Designing a minibinder against a DUF1883 domain

A tyrosine, the second of an adjacent pair in a loop, is the most distinctive residue at this site on the target, a DUF1883 domain-containing protein. Two glycines follow it, and an arginine stands on a nearby strand. All structures and changes in binding described here were predicted, not measured.

Target sequence: MEYSYSKMNLKKGDIVEVNLEKQANVILLDHINYVKFKNQRNYDYYGGFAKKNPCRMRVPNTGTWYLVVNQDGNSGIVNFSINTIQN

Starting binder, 84 residues: MPPPDVELLYVKFGQEKVTVVFKVSGDPRERSLVFPRKNIKQGDVEFYSLDPDNYSYVTVKRGGKTYNFRFRYPDAEEILAEEQ

At the outset, the binder's first strand made backbone hydrogen bonds from Leu9, Val11 and Phe13 to target Arg58, Gly47 and Tyr45, respectively. Its fourth strand met target Gly47, Gly48 and Lys51. Each design was built on the current lead and compared with it.

1. Should Phe47Tyr be made, the prediction ran, recognition of the target would continue about unaltered. On the binder's fourth strand, the phenylalanine had rested against target Gly47 and Gly48, and the tyrosine lay against Gly47 and Cys55. The site apparently accepted either ring, and the starting design remained the lead.

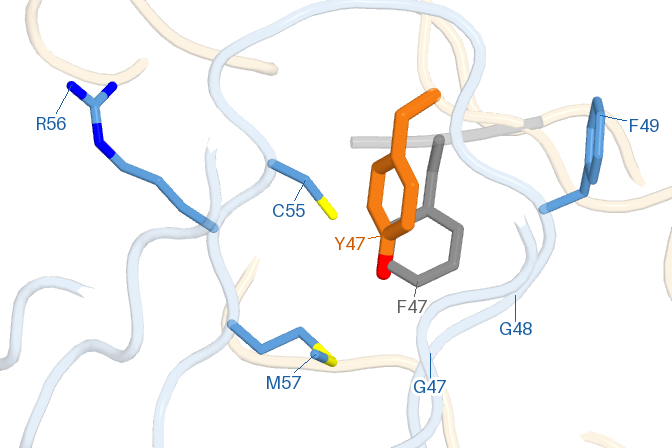
Phe47Tyr near target Gly47, Gly48 and Cys55, with the old binder laid onto the new pose, the old side chain gray, the new one orange and target residues blue. The close-ups each come from a single predicted structure, whose polar contacts are dashed; some don't hold up in repeat predictions, and the text doesn't count them.

2. Gly43Lys + Phe47Tyr + Arg72Ala was expected to improve binding. Binder Tyr47 exchanged the phenylalanine's glycine contacts for packing against target Cys55, Arg56 and Met57, a backbone pairing with Phe49 and a hydrogen bond to the Arg56 backbone. In the binder's loops, Lys43 grazed target Phe49 where glycine had made no lasting contact, and position 72 made none before or after. Binder Gln42 also gained contacts with target Tyr45, and binder Tyr48 with Lys51. Since Phe47Tyr alone had been neutral, no single substitution could be credited. All three were carried forward as the current lead.

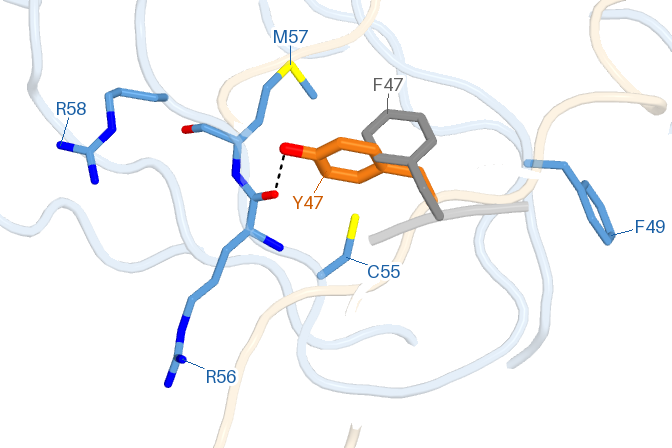
Phe47Tyr with target Phe49, Cys55, Arg56 and Met57, the old binder laid onto the new pose.

3. If the binder took on Lys38Ala, its engagement with the target would likely be preserved. Neither side chain at this loop position made lasting contact with the target, so the lysine seemed dispensable. The lead was unchanged.

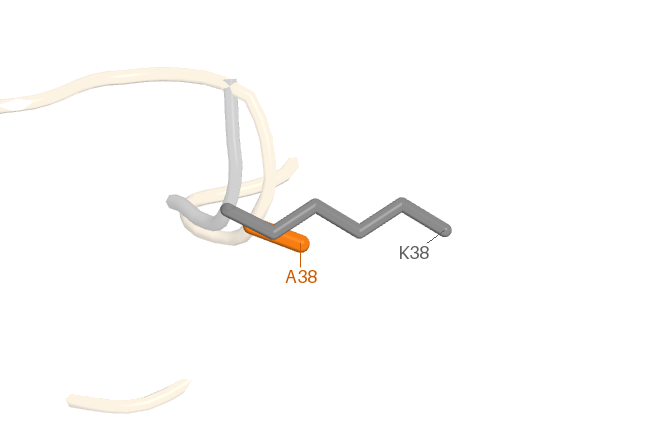
Lys38Ala, with no target residue close enough to be drawn.

4. With Tyr10Arg, predicted recognition deteriorated sharply. The first-strand tyrosine had lain against target Tyr46 and Pro60, and the variant could not be placed with confidence. A flat ring suits aromatic and proline neighbours, whereas arginine probably fitted less well and brought positive charge near target Arg58.

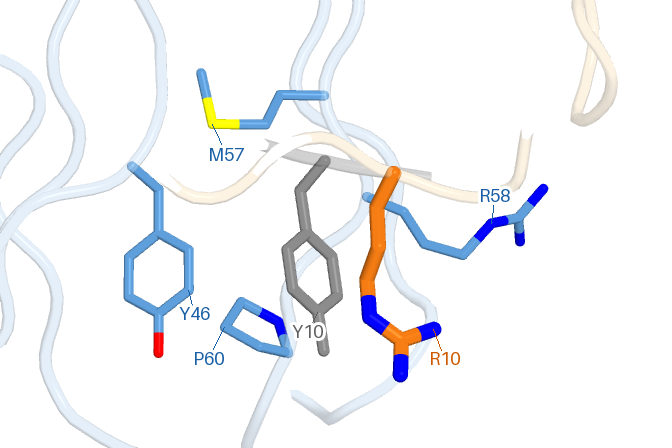
Tyr10Arg laid onto the earlier design's pose, with target Tyr46, Arg58 and Pro60.

5. Lys12Glu was expected to weaken binding greatly. Also on the first strand, the lysine had rested against target Tyr46, and with glutamate no reliable pose emerged. Lysine can lay its methylenes along a ring while keeping its charge solvated. Glutamate is shorter and may also have been repelled by target Asp44.

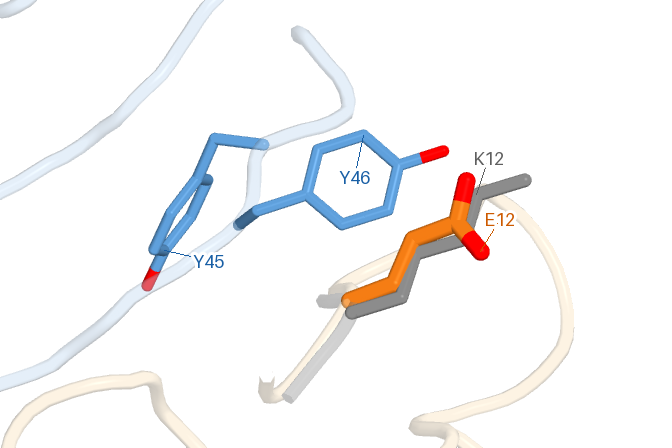
Lys12Glu laid onto the earlier design's pose, with target Tyr45 and Tyr46.

6. If the binder took on Lys12Ile, engagement would likely be severely impaired. No dependable pose replaced the one in which the lysine met target Tyr46. Isoleucine is hydrophobic and favors strands, so those properties alone appeared insufficient here.

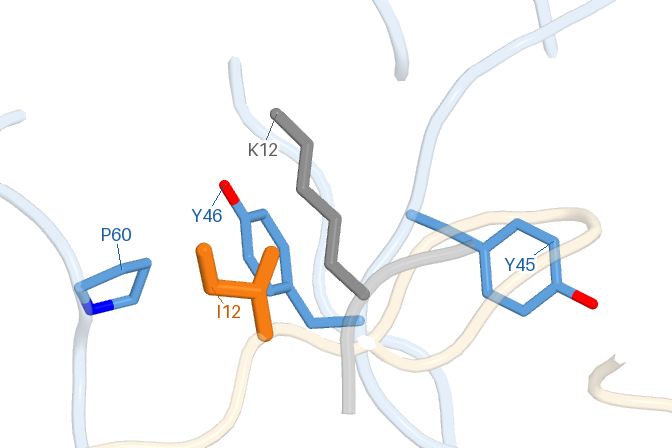
Lys12Ile laid onto the earlier design's pose, with target Tyr45, Tyr46 and Pro60.

7. With Gln15Phe, recognition was predicted to continue much as before. The loop glutamine had hydrogen-bonded to target Asp44 and the Tyr43 backbone, while the phenylalanine leaned on Asn42. Binder Leu9 and Val11 lost their backbone pairings, and Phe13 its contact with target Gly47. However, binder Leu8 gained a hydrogen bond to target Arg58, and Lys12 packed and formed a salt bridge with Asp44. Gains and losses presumably balanced, and the substitution was not kept.

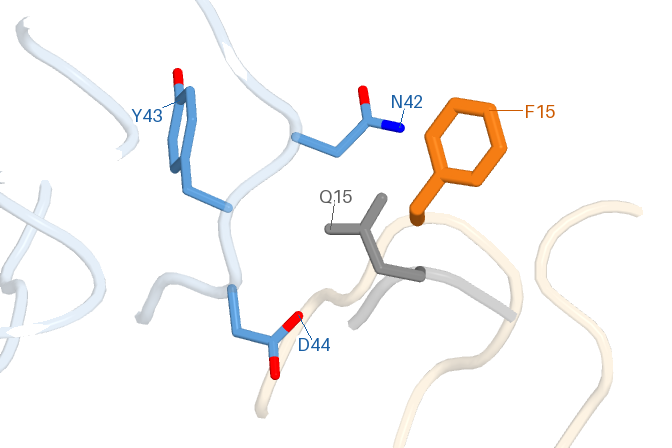
Gln15Phe with target Asn42, Tyr43 and Asp44.

8. Lys12Leu was expected to weaken binding. The setback was smaller than with glutamate or isoleucine, but the pose was again uncertain, leaving no clear counterpart to the lysine's contact with target Tyr46. All three replacements lacked lysine's reach and positive charge, either of which may have mattered between Tyr46 and Asp44.

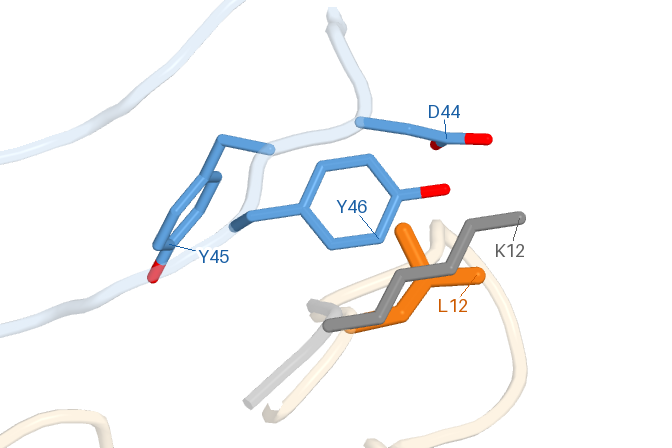
Lys12Leu with target Asp44, Tyr45 and Tyr46.

9. If the binder took on Tyr10Leu + Val11Ser + Lys12Trp, engagement would likely be badly impaired. These first-strand residues had supplied the packing against target Tyr46 and Pro60 and the backbone pairing with Gly47, and the variant had no trustworthy pose. Serine can make the same backbone bonds as valine but favors strands less. The damage could not be divided among the three.

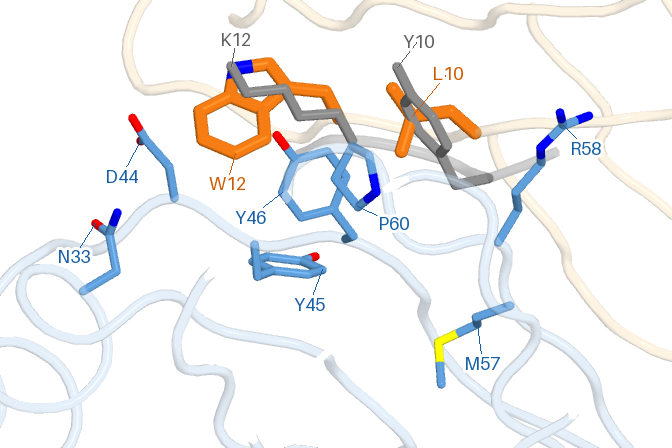
Lys12Trp and Tyr10Leu with target Asp44, Tyr46 and Pro60.

10. With Gln42Glu, predicted recognition stayed about the same. The loop glutamine had touched and hydrogen-bonded to both target Asn25 and Tyr45, and glutamate kept only the Tyr45 interactions. Binder Gln15 gained a contact with target Asn42, while Phe13 lost one with Gly47. A similarly shaped hydrogen-bond acceptor seemed adequate, but the lead kept glutamine.

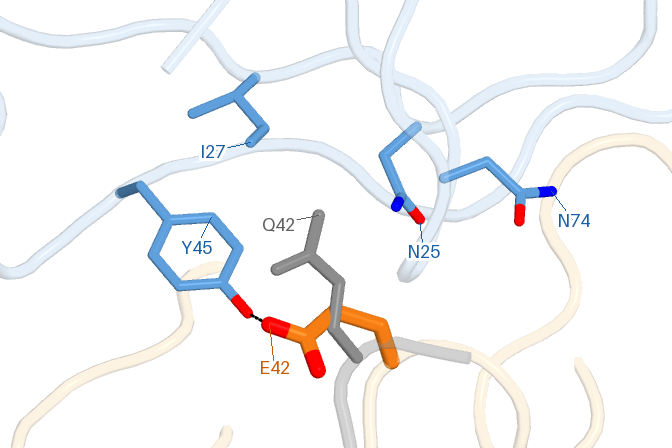
Gln42Glu with target Asn25, Ile27 and Tyr45.

11. Tyr10Met + Gln15Leu + Asp51Ser was expected to weaken binding severely, and its pose was unresolved. It removed the binder's ring from target Tyr46 and Pro60, the amide from beside Tyr43 and Asp44, and a loop aspartate that had only brushed Pro54 and Arg56. Position 15 had tolerated phenylalanine, which cast suspicion on the loss of Tyr10, though this design did not isolate it.

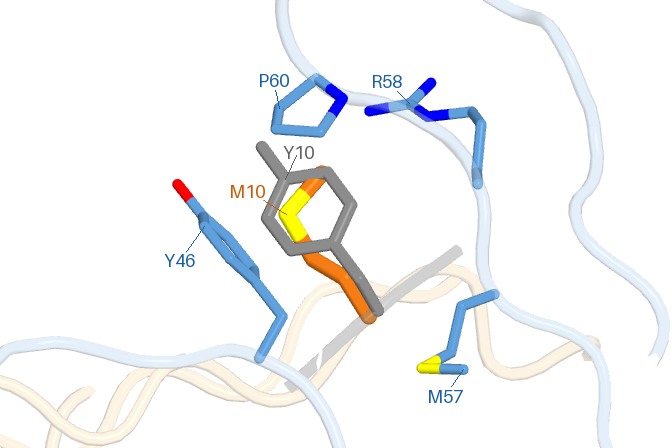
Tyr10Met with target Tyr46, Met57, Arg58 and Pro60.

12. If the binder took on Gln42Lys, engagement would likely be impaired. Lysine formed a salt bridge with target Asp72 but gave up the glutamine's contacts with Asn25 and Tyr45. Binder Val45 also lost its backbone pairing with target Phe49, and binder Tyr48 its contact with Lys51. Given that glutamate had been tolerated, holding target Tyr45 appeared to be worth more than the new ion pair.

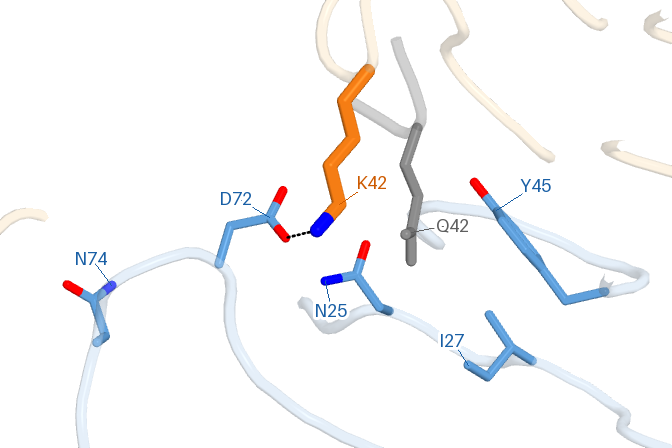
Gln42Lys with target Asn25, Tyr45 and Asp72.

13. With Leu9Asn + Tyr10Thr + Phe13Trp, predicted recognition deteriorated steeply, and no pose was credible. In the lead, these residues had met target Arg58, Tyr46 and Pro60, and Tyr45, Gly47 and Gly48, respectively, with Leu9 and Phe13 also pairing through the backbone. Smaller polar residues may have given up too much packing, or tryptophan may have crowded the target loop. The effects were inseparable.

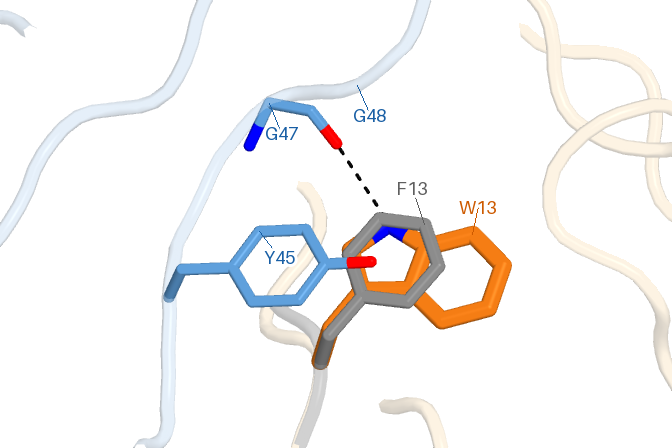
Phe13Trp with target Tyr45, Gly47 and Gly48.

14. Glu7Asn was expected to improve binding greatly. The first-strand glutamate had formed a salt bridge with target Arg58, whereas asparagine made no lasting contact, and the binder shifted. Its Leu8 backbone gained a hydrogen bond to target Arg58, Arg37 a hydrogen bond to Tyr45, and Lys43 a salt bridge with Asp72. Binder Leu9 lost its backbone pairing with Arg58, and Phe13 and Tyr48 lost contacts with target Gly47 and Lys51, respectively. The old salt bridge may have held the binder in a less favorable position. This design became the current lead.

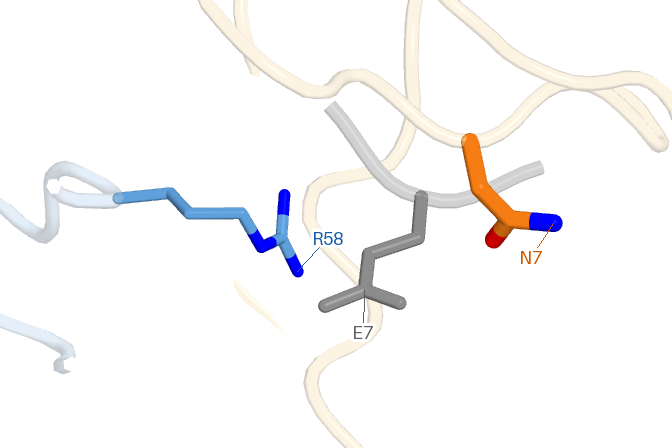
Glu7Asn with target Arg58.

15. If the binder took on Ser32Thr, engagement would likely be heavily impaired. Neither residue on this third strand had steady contact with the target, yet binder Lys43 lost its hold on target Asp72 and Leu8 its hydrogen bond to Arg58, while Gln15 gained a backbone bond to Asp44. The extra methyl may have disturbed the binder's own packing, but the contacts did not show how.

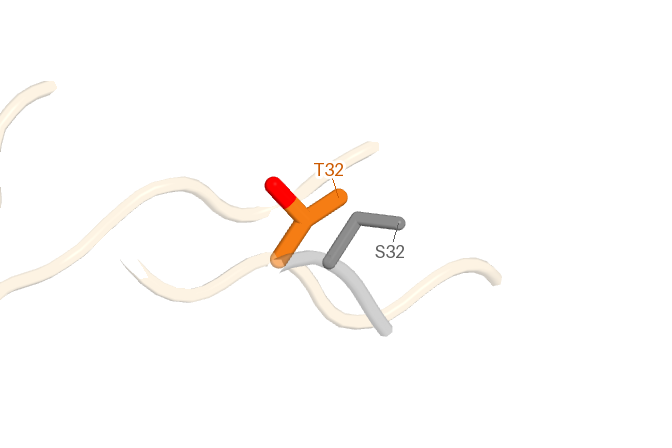
Ser32Thr, with no target residue near enough to be shown.

16. With Arg62Ala, recognition was predicted to improve. This fifth-strand position made no lasting target contact in either form, and the only change at the interface was a lost hydrogen bond from the binder's Pro52 backbone to target Arg56. The contacts left the gain unexplained. The substitution was carried into the current lead.

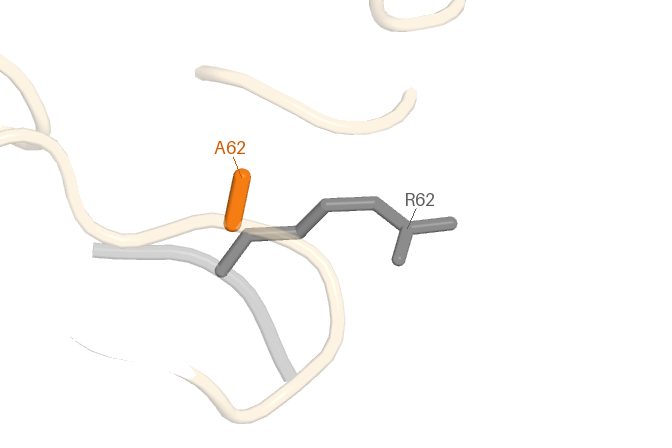
Arg62Ala, with no target residue within drawing range.

17. Phe13Ser was expected to weaken binding drastically. The phenylalanine had both paired with the backbone of target Tyr45 and packed against that residue, and the serine variant could not be positioned reliably. Because serine retains the same backbone groups, the result suggested that the ring was needed to support the pairing.

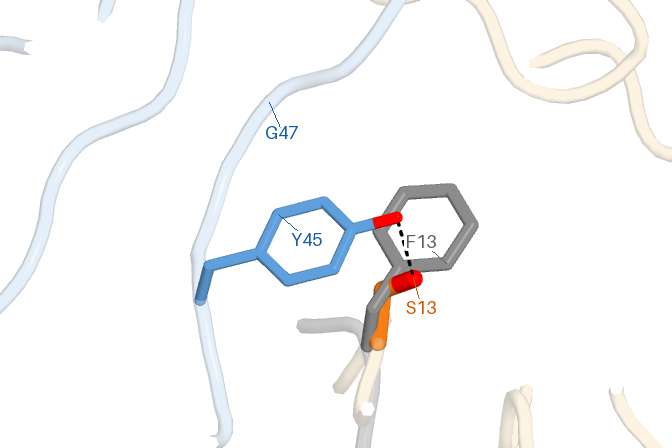
Phe13Ser with target Tyr45 and Gly47.

18. If the binder took on Val60Ile, engagement would likely be preserved. Both residues are branched hydrophobes suited to the fifth strand, and neither made steady contact with the target. The lead kept valine.

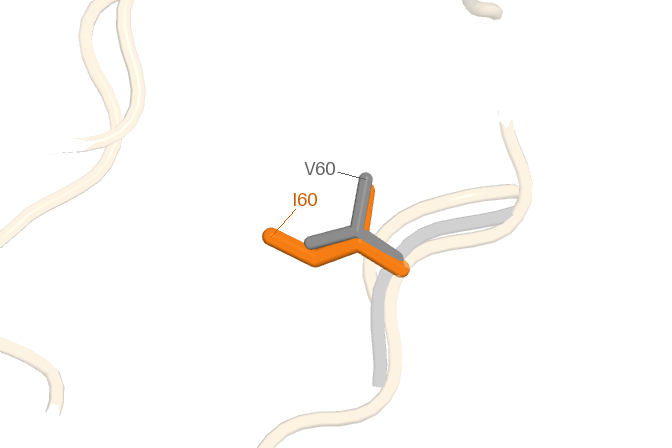
Val60Ile, with no target residue close enough to appear.

19. With Ser25Leu, predicted recognition continued essentially unaltered. Neither residue at this loop position engaged the target. Binder Pro52 regained its backbone hydrogen bond to target Arg56, which again suggested that this bond counted for little. The substitution was not kept.

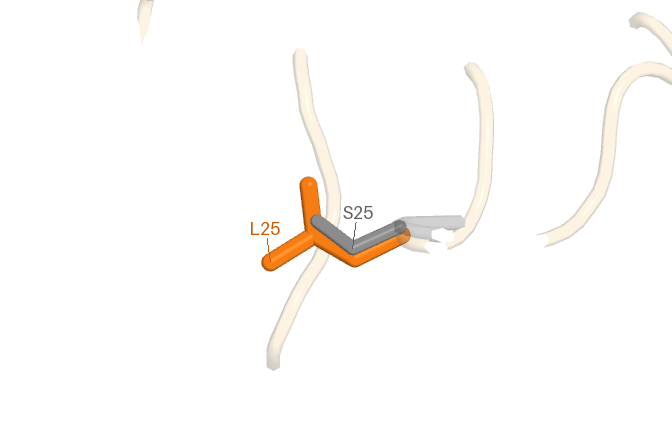
Ser25Leu, with no target residue near enough to be drawn.

The best overall was design 16, carrying Glu7Asn + Gly43Lys + Phe47Tyr + Arg62Ala + Arg72Ala. It was predicted to bind far better than the starting design, with a confidently modelled interface.

Final binder: MPPPDVNLLYVKFGQEKVTVVFKVSGDPRERSLVFPRKNIKQKDVEYYSLDPDNYSYVTVKAGGKTYNFRFAYPDAEEILAEEQ

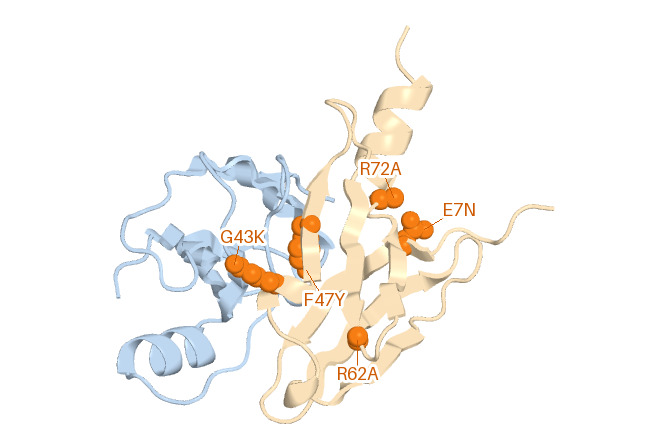
The whole final complex, with the target pale blue, the binder pale orange and the side chains that differ from the start as orange spheres.

The predictions favored a binder that held the target's backbone with two strands. On the first, Leu8 and Leu9 hydrogen-bonded to target Arg58, Val11 paired with Gly47 and Phe13 with Tyr45. The preferred side chains were an aromatic ring at position 10 against target Tyr46 and Pro60, a long, positively charged lysine at 12 beside Tyr46 and Asp44, and phenylalanine at 13 against Tyr45. On the fourth strand, binder Val45, Tyr47 and Ser49 paired with target Phe49, Lys51 and Lys52. The ring at 47 lay against target Gly47, Gly48, Cys55 and Met57, and binder Glu46 formed a salt bridge with Lys51.

Around these strands, the models favored glutamine or glutamate at binder position 42 beside target Tyr45, and neutral asparagine over glutamate at 7. Binder Lys43 reached target Asp72, while Phe71 and Tyr73 covered target Ile15 and Arg56, though their individual contributions went untested. Position 15 accepted an amide or a ring.

The predictions argued against replacing binder Tyr10, Lys12 or Phe13, against lysine at 42, and against keeping a salt bridge merely because it was there. They also cautioned against assuming that positions away from the interface were free to vary, since alanine at 62 helped and threonine at 32 was costly.